Designing a minibinder for a whirlin PDZ domain

The surface covered by this 75-residue minibinder lies on a PDZ domain of mouse whirlin. It comprises a groove between a strand and a helix, the adjoining face of the sheet, and the loops nearby.

The target sequence is: LVRVRKSAATLGIAIEGGANTRQPLPRIVTIQRGGSAHNCGQLKVGHVILEVNGQTLRGKEHKEAARIIAEAFKTKERDYIDFL

The starting binder sequence is: MSEEEREREALREIAEEFREELEAKRIKAEVDEGAILSFTWRRGGRPVIMPASLDSPDEEDREQVAEQIRQLLRQ

In silico complex, binder last:
Amino acid sequence: LVRVRKSAATLGIAIEGGANTRQPLPRIVTIQRGGSAHNCGQLKVGHVILEVNGQTLRGKEHKEAARIIAEAFKTKERDYIDFL
Amino acid sequence: MSEEEREREALREIAEEFREELEAKRIKAEVDEGAILSFTWRRGGRPVIMPASLDSPDEEDREQVAEQIRQLLRQ
Repeated sequence: LVRVRKSAATLGIAIEGGANTRQPLPRIVTIQRGGSAHNCGQLKVGHVILEVNGQTLRGKEHKEAARIIAEAFKTKERDYIDFL
Repeated sequence: MSEEEREREALREIAEEFREELEAKRIKAEVDEGAILSFTWRRGGRPVIMPASLDSPDEEDREQVAEQIRQLLRQ
């Protein structure tokens, strides 16, 4: 479990995978310098994301998984995102 | 004009600034209904997606998204 604070205006991660692929849960392939994920320091390229704020990504296809992550960063309900 | 429409328009403007460079790298940029800008490209034959959004249309936030794109173009 990693809590990423929204320390910058961007999250800065790229993912591959999703439901119905050989990588059924998304895997981080890029972490951009200057983004909130990089500032956190606890996320790494190669990490597989199981949940976002308690919501499972199992069964979510590539684009939908990305949308869930993006909405979690965009929401004003909290100033962080929890990744499992 | 709603805040979300302003955000979508700002994201489209940023993506257009880099349209030629993104096309040269075969990176597809799309803005959706939820004001999320998605960058999609292929890595070893597999699709990769990086989402981006704006919290506000002000210049500081737009510049951070622009810097995100510049990093993407350098990889």

All structures and effects on binding described here are computed predictions, with no laboratory measurement behind them.

In the starting model, the binder's third strand runs along the groove, where its Ile49 forms a backbone hydrogen bond with target Ile15. Its second helix lies against the target's loops. Each variant makes one replacement in the template, meaning the best design so far, and only an improvement is carried forward.

Pro51Gln, in the third strand, is a predicted improvement. Proline rests against target Ala70, whereas glutamine reaches both Ala66 and Ala70 on the target helix. The longer side chain, or the restored backbone NH, may suit this strand better, although binder Glu30 loses its salt bridge to target Lys63. Gln51 enters the template.

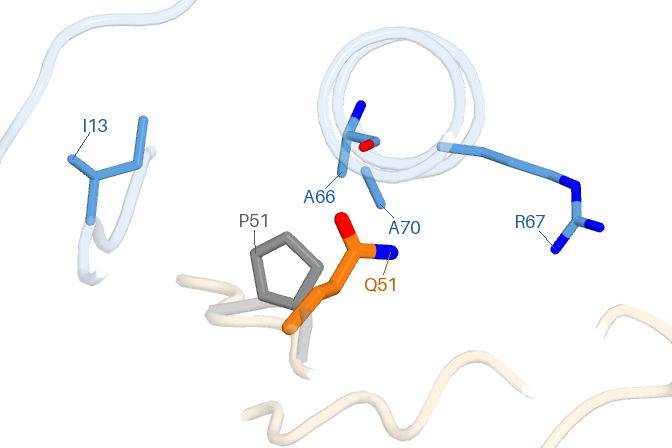
Pro51Gln, with the old side chain in gray, the new one in orange, and target Ile13, Ala66, Arg67 and Ala70 in blue. Each close-up shows one of several predicted models, with close polar atoms joined by dashes; the description keeps to bonds found in a majority of the models.

In the Gln68Asn variant, predicted binding is diminished. From the second helix, glutamine lies against target Thr10 and Gln32. The shorter asparagine adds a hydrogen bond to Gln32 but gives up that packing, which suggests that covering this patch matters more.

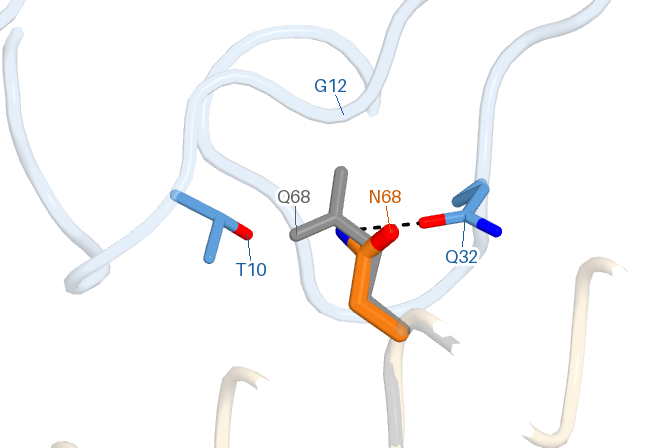
Gln68Asn beside target Thr10, Gly12 and Gln32.

Carrying Gly34Gln, the modelled complex appears about as stable as the template. This loop glycine only grazes target Lys74, and glutamine adds equally faint contacts with target Arg67 and Glu71. The template keeps glycine.

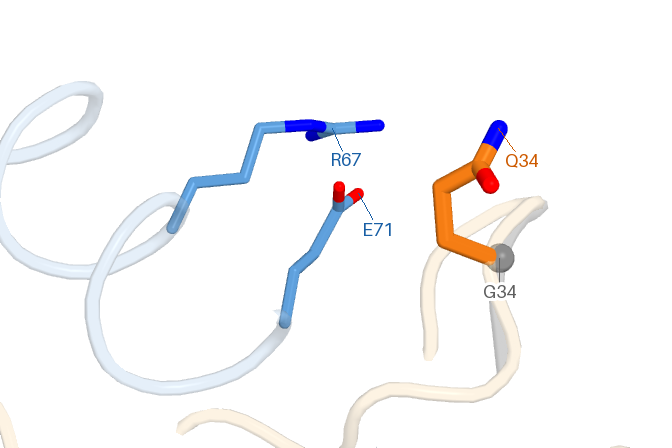
Gly34Gln near target Arg67 and Glu71.

For Gln68Leu, the prediction is an improvement. Leucine preserves the packing against target Thr10 and Gln32, along with the backbone hydrogen bond to Gln32. The partners are unchanged, so the gain may come from covering them with a nonpolar side chain, which sheds water more easily. The template now carries Gln51 and Leu68.

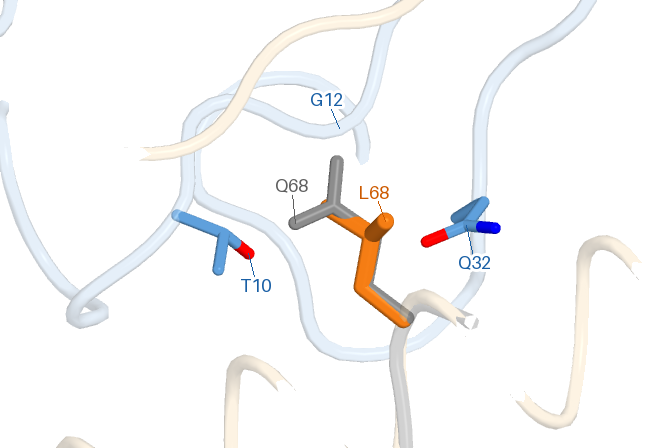
Gln68Leu beside target Thr10, Gly12 and Gln32.

With Leu72Ser, in the second helix, predicted binding is greatly diminished. Leucine only brushes target Gln32, while serine forms a hydrogen bond to it. However, binder Leu68 loses both its packing and its backbone hydrogen bond with Gln32, so the new bond seems to displace a better arrangement.

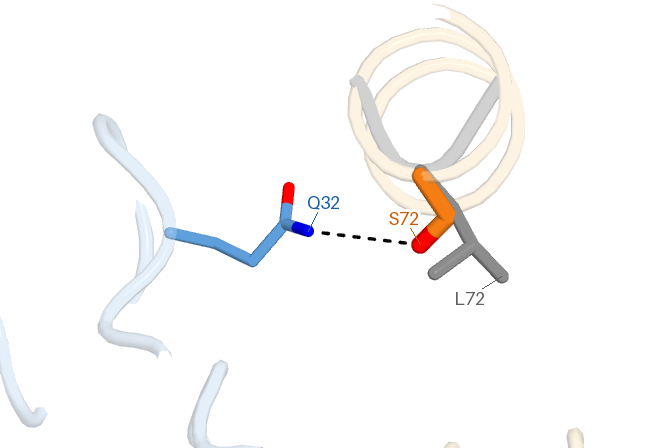
Leu72Ser beside target Gln32.

Carrying Leu68Arg, the modelled complex appears less stable than the template. Arginine retains leucine's contacts and adds hydrogen bonds to target Thr10, Gln32 and the Arg33 backbone. These may not repay the cost of stripping water from a charge. Glutamine, asparagine and arginine all trail leucine here, which points to a preference for nonpolar packing.

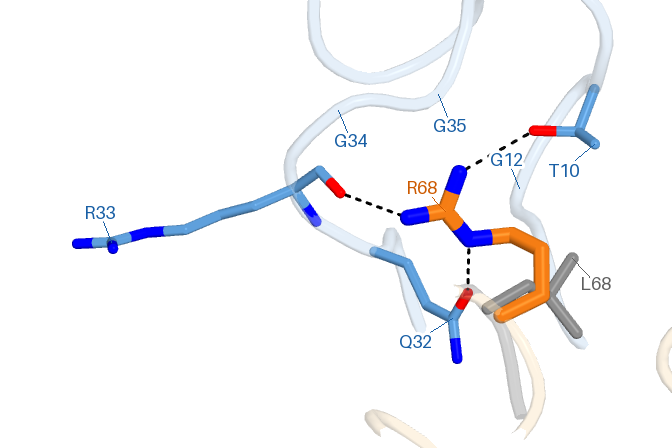
Leu68Arg with target Thr10, Gln32 and Arg33.

Gln64Trp, also in the second helix, is a large predicted setback. Glutamine sits against target Ala9 and hydrogen-bonds to its backbone. Tryptophan spreads over target Ala8, Ala9 and Gly34 but loses that bond. Binder Asp61 also leaves Ala9, and binder Glu3 loses its salt bridge to target Lys76. Broader contact apparently cannot replace a precise fit to the loop.

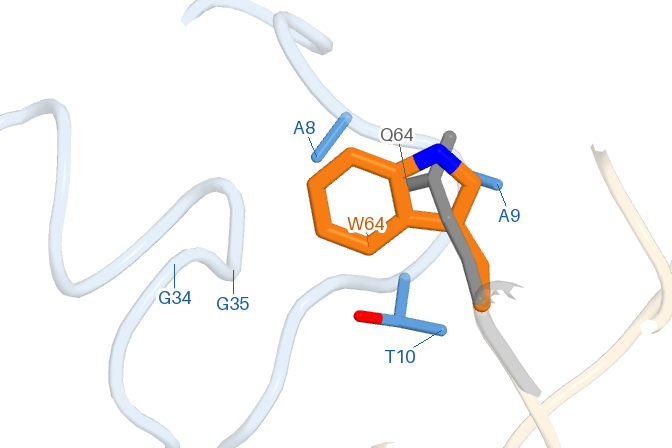
Gln64Trp with target Ala8, Ala9, Thr10 and Gly34.

In the Gln75Ala variant, computed binding is weakened. The binder's terminal glutamine lightly touches target Thr30, while alanine makes no lasting contact. The distant salt bridge from binder Glu3 to target Lys76 also disappears, so the cause is hard to locate.

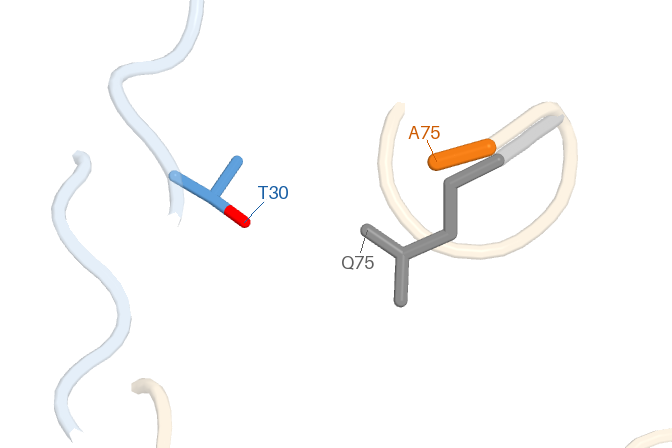
Gln75Ala near target Thr30.

With Ser38Thr, the complex is predicted to be less stable than the template. Neither side chain makes sustained contact with the target from this site in the second strand. Yet binder Ile49 trades its packing against target Ile15 for Lys63, and binder Pro47 gains a backbone hydrogen bond to target His62. The extra methyl group may shift the neighbouring strand in the groove.

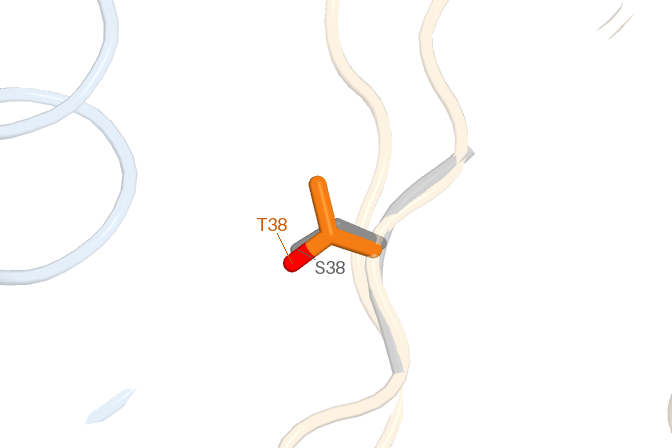
Ser38Thr, with no target residue close enough to show.

For Pro47Tyr, in the third strand, the prediction is a setback. Proline sits against target His62, whereas tyrosine only skims it and target Ile15, Glu16 and Gly17. A salt bridge forms between binder Arg46 and target Glu16, but the fit of the compact proline ring seems to count for more.

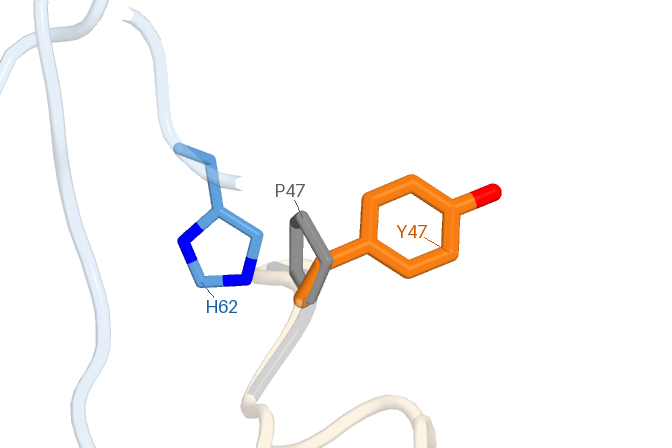
Pro47Tyr beside target His62.

With Val65Lys, in the second helix, expected binding falls sharply. Valine makes only slight contact with target Thr10. Lysine lies against it and hydrogen-bonds to the backbone of target Ala9, but binder Asp61 loses contact with Ala9, and binder Glu3 with target Lys76. The long, charged side chain may disturb how the helix sits on the loop.

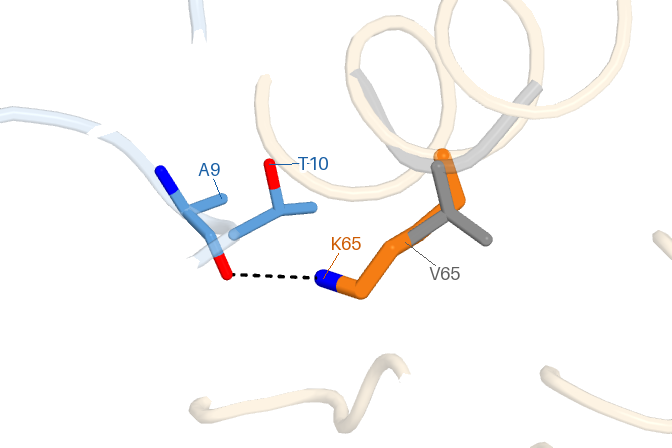
Val65Lys beside target Ala9 and Thr10.

Carrying Gln75Glu, the modelled complex appears less stable than the template. Both side chains merely graze target Thr30, so the contacts do not explain the result.

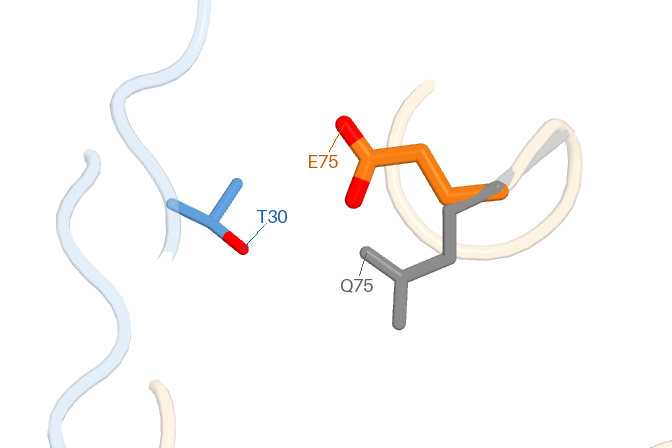
Gln75Glu near target Thr30.

Met50Gln, in the third strand, is a predicted setback. Methionine spans target Ile13, Ala14, Thr30 and Gln32. Glutamine keeps the first two and hydrogen-bonds to Gln32, but loses the remaining packing, while binder Ile36 parts from target Glu71. A flexible, nonpolar side chain probably fills this surface better than an amide of similar length.

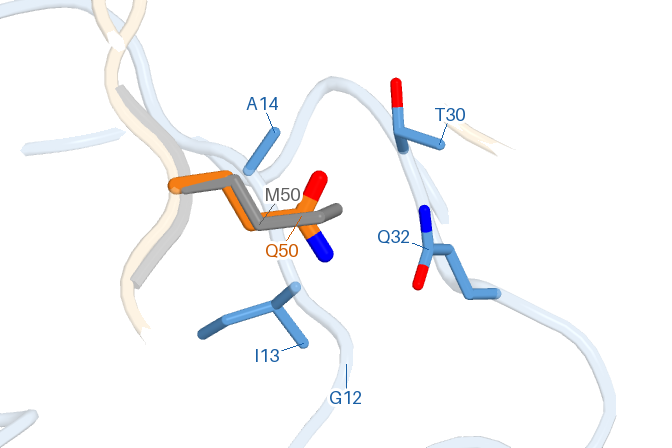
Met50Gln with target Ile13, Ala14, Thr30 and Gln32.

In the Gln64Arg variant, predicted binding is greatly diminished. Arginine still rests on target Ala9, but the hydrogen bond to its backbone is gone, as is its contact with binder Asp61. Tryptophan brings these same losses, suggesting that glutamine's size and bonding geometry matter here.

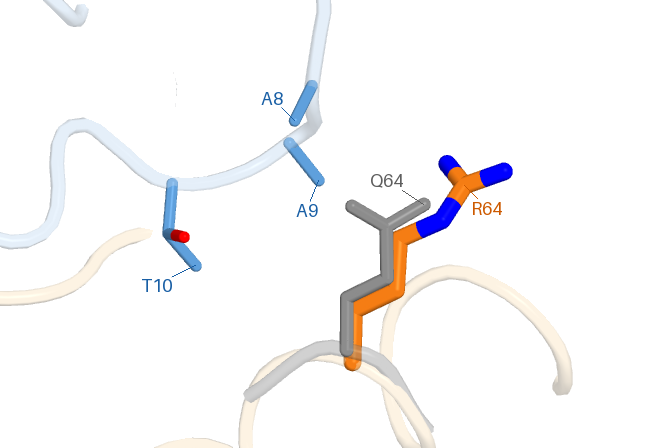
Gln64Arg beside target Ala8, Ala9 and Thr10.

With Ile36Tyr, in the second strand, the computed complex appears less stable than the template. Isoleucine covers target Ala70 and Glu71. Tyrosine extends this to target Lys74, but the salt bridge from binder Glu3 to target Lys76 is lost. The ring may be too bulky for this end of the target helix.

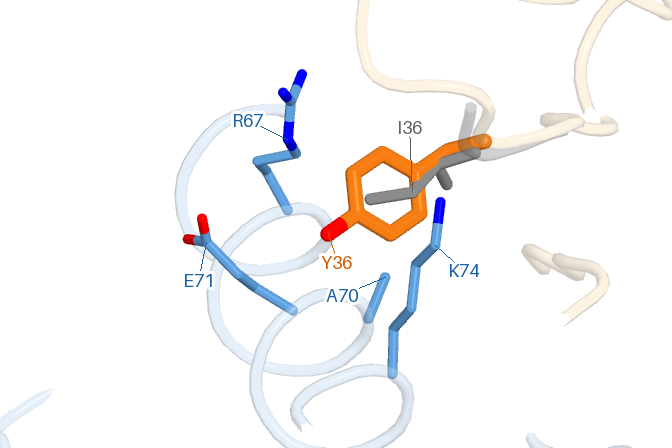
Ile36Tyr with target Arg67, Ala70, Glu71 and Lys74.

For Gln51Leu, the prediction is a large setback. Leucine meets target Ala66 and Ala70, as glutamine does. Elsewhere, binder Ile36 loses target Glu71, and binder Arg46 gains a salt bridge to target Glu16. These changes hardly explain so large a drop, but they suggest that reaching Ala66 is not the whole of glutamine's advantage over proline.

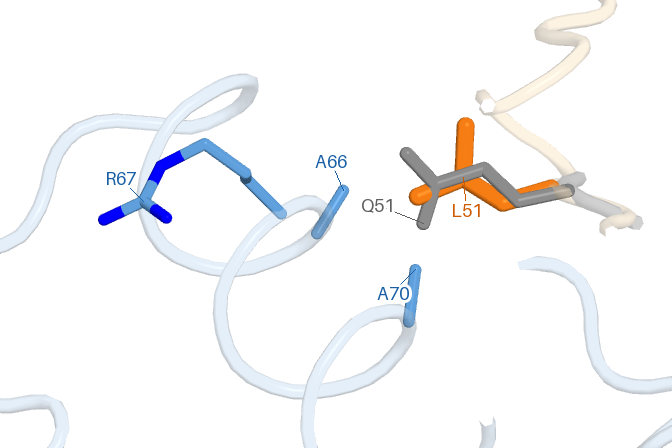
Gln51Leu beside target Ala66, Arg67 and Ala70.

With Ser53Gly, in the loop after the third strand, predicted binding is reduced. Serine leans on target Lys74, whereas glycine leaves it and only brushes target Ala9. The lost contact and a more flexible loop may both contribute.

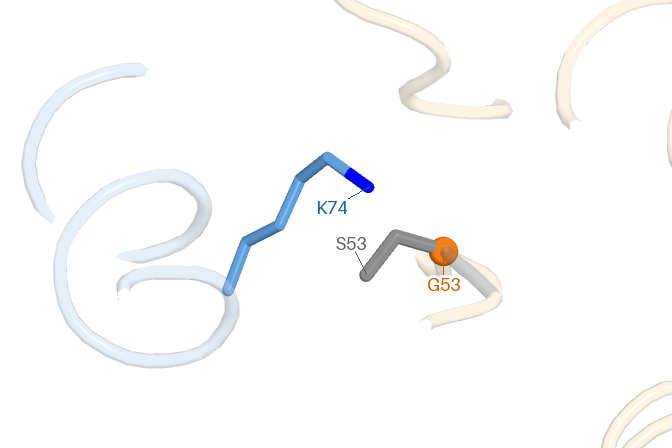
Ser53Gly near target Lys74.

The best design overall carries Pro51Gln and Gln68Leu. It is predicted to bind far better than the starting design, and its interface is modelled with confidence.

Its sequence is: MSEEEREREALREIAEEFREELEAKRIKAEVDEGAILSFTWRRGGRPVIMQASLDSPDEEDREQVAELIRQLLRQ

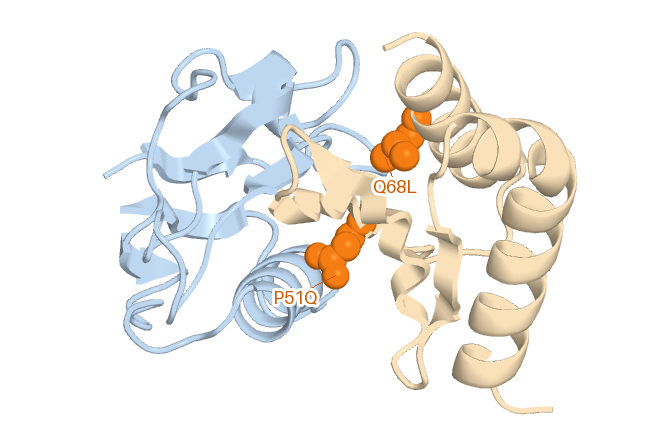
The whole final complex, with the target in pale blue, the binder in pale orange, and the side chains from Pro51Gln and Gln68Leu as orange spheres.

For this target, the predictions favor a binder strand paired with target Ile15, with compact Pro47 against target His62, nonpolar Ile49 and Met50 covering the groove and sheet, and glutamine, rather than proline or leucine, at position 51. Along the target helix they favor the binder's moderately sized Ile36 and its Ser53, with binder Glu7 and Glu3 pairing with target Lys74 and Lys76. From the binder's second helix they favor Gln64 bonded to the backbone of target Ala9, and nonpolar Leu68 over target Thr10 and Gln32.

The predictions disfavor large aromatic rings at binder positions 36, 47 and 64, positive charges at 64, 65 and 68, and hydrogen bonds gained at the expense of packing. They also favor keeping binder Ser38, Val65, Leu72 and Gln75, even though these residues have little or no contact with the target.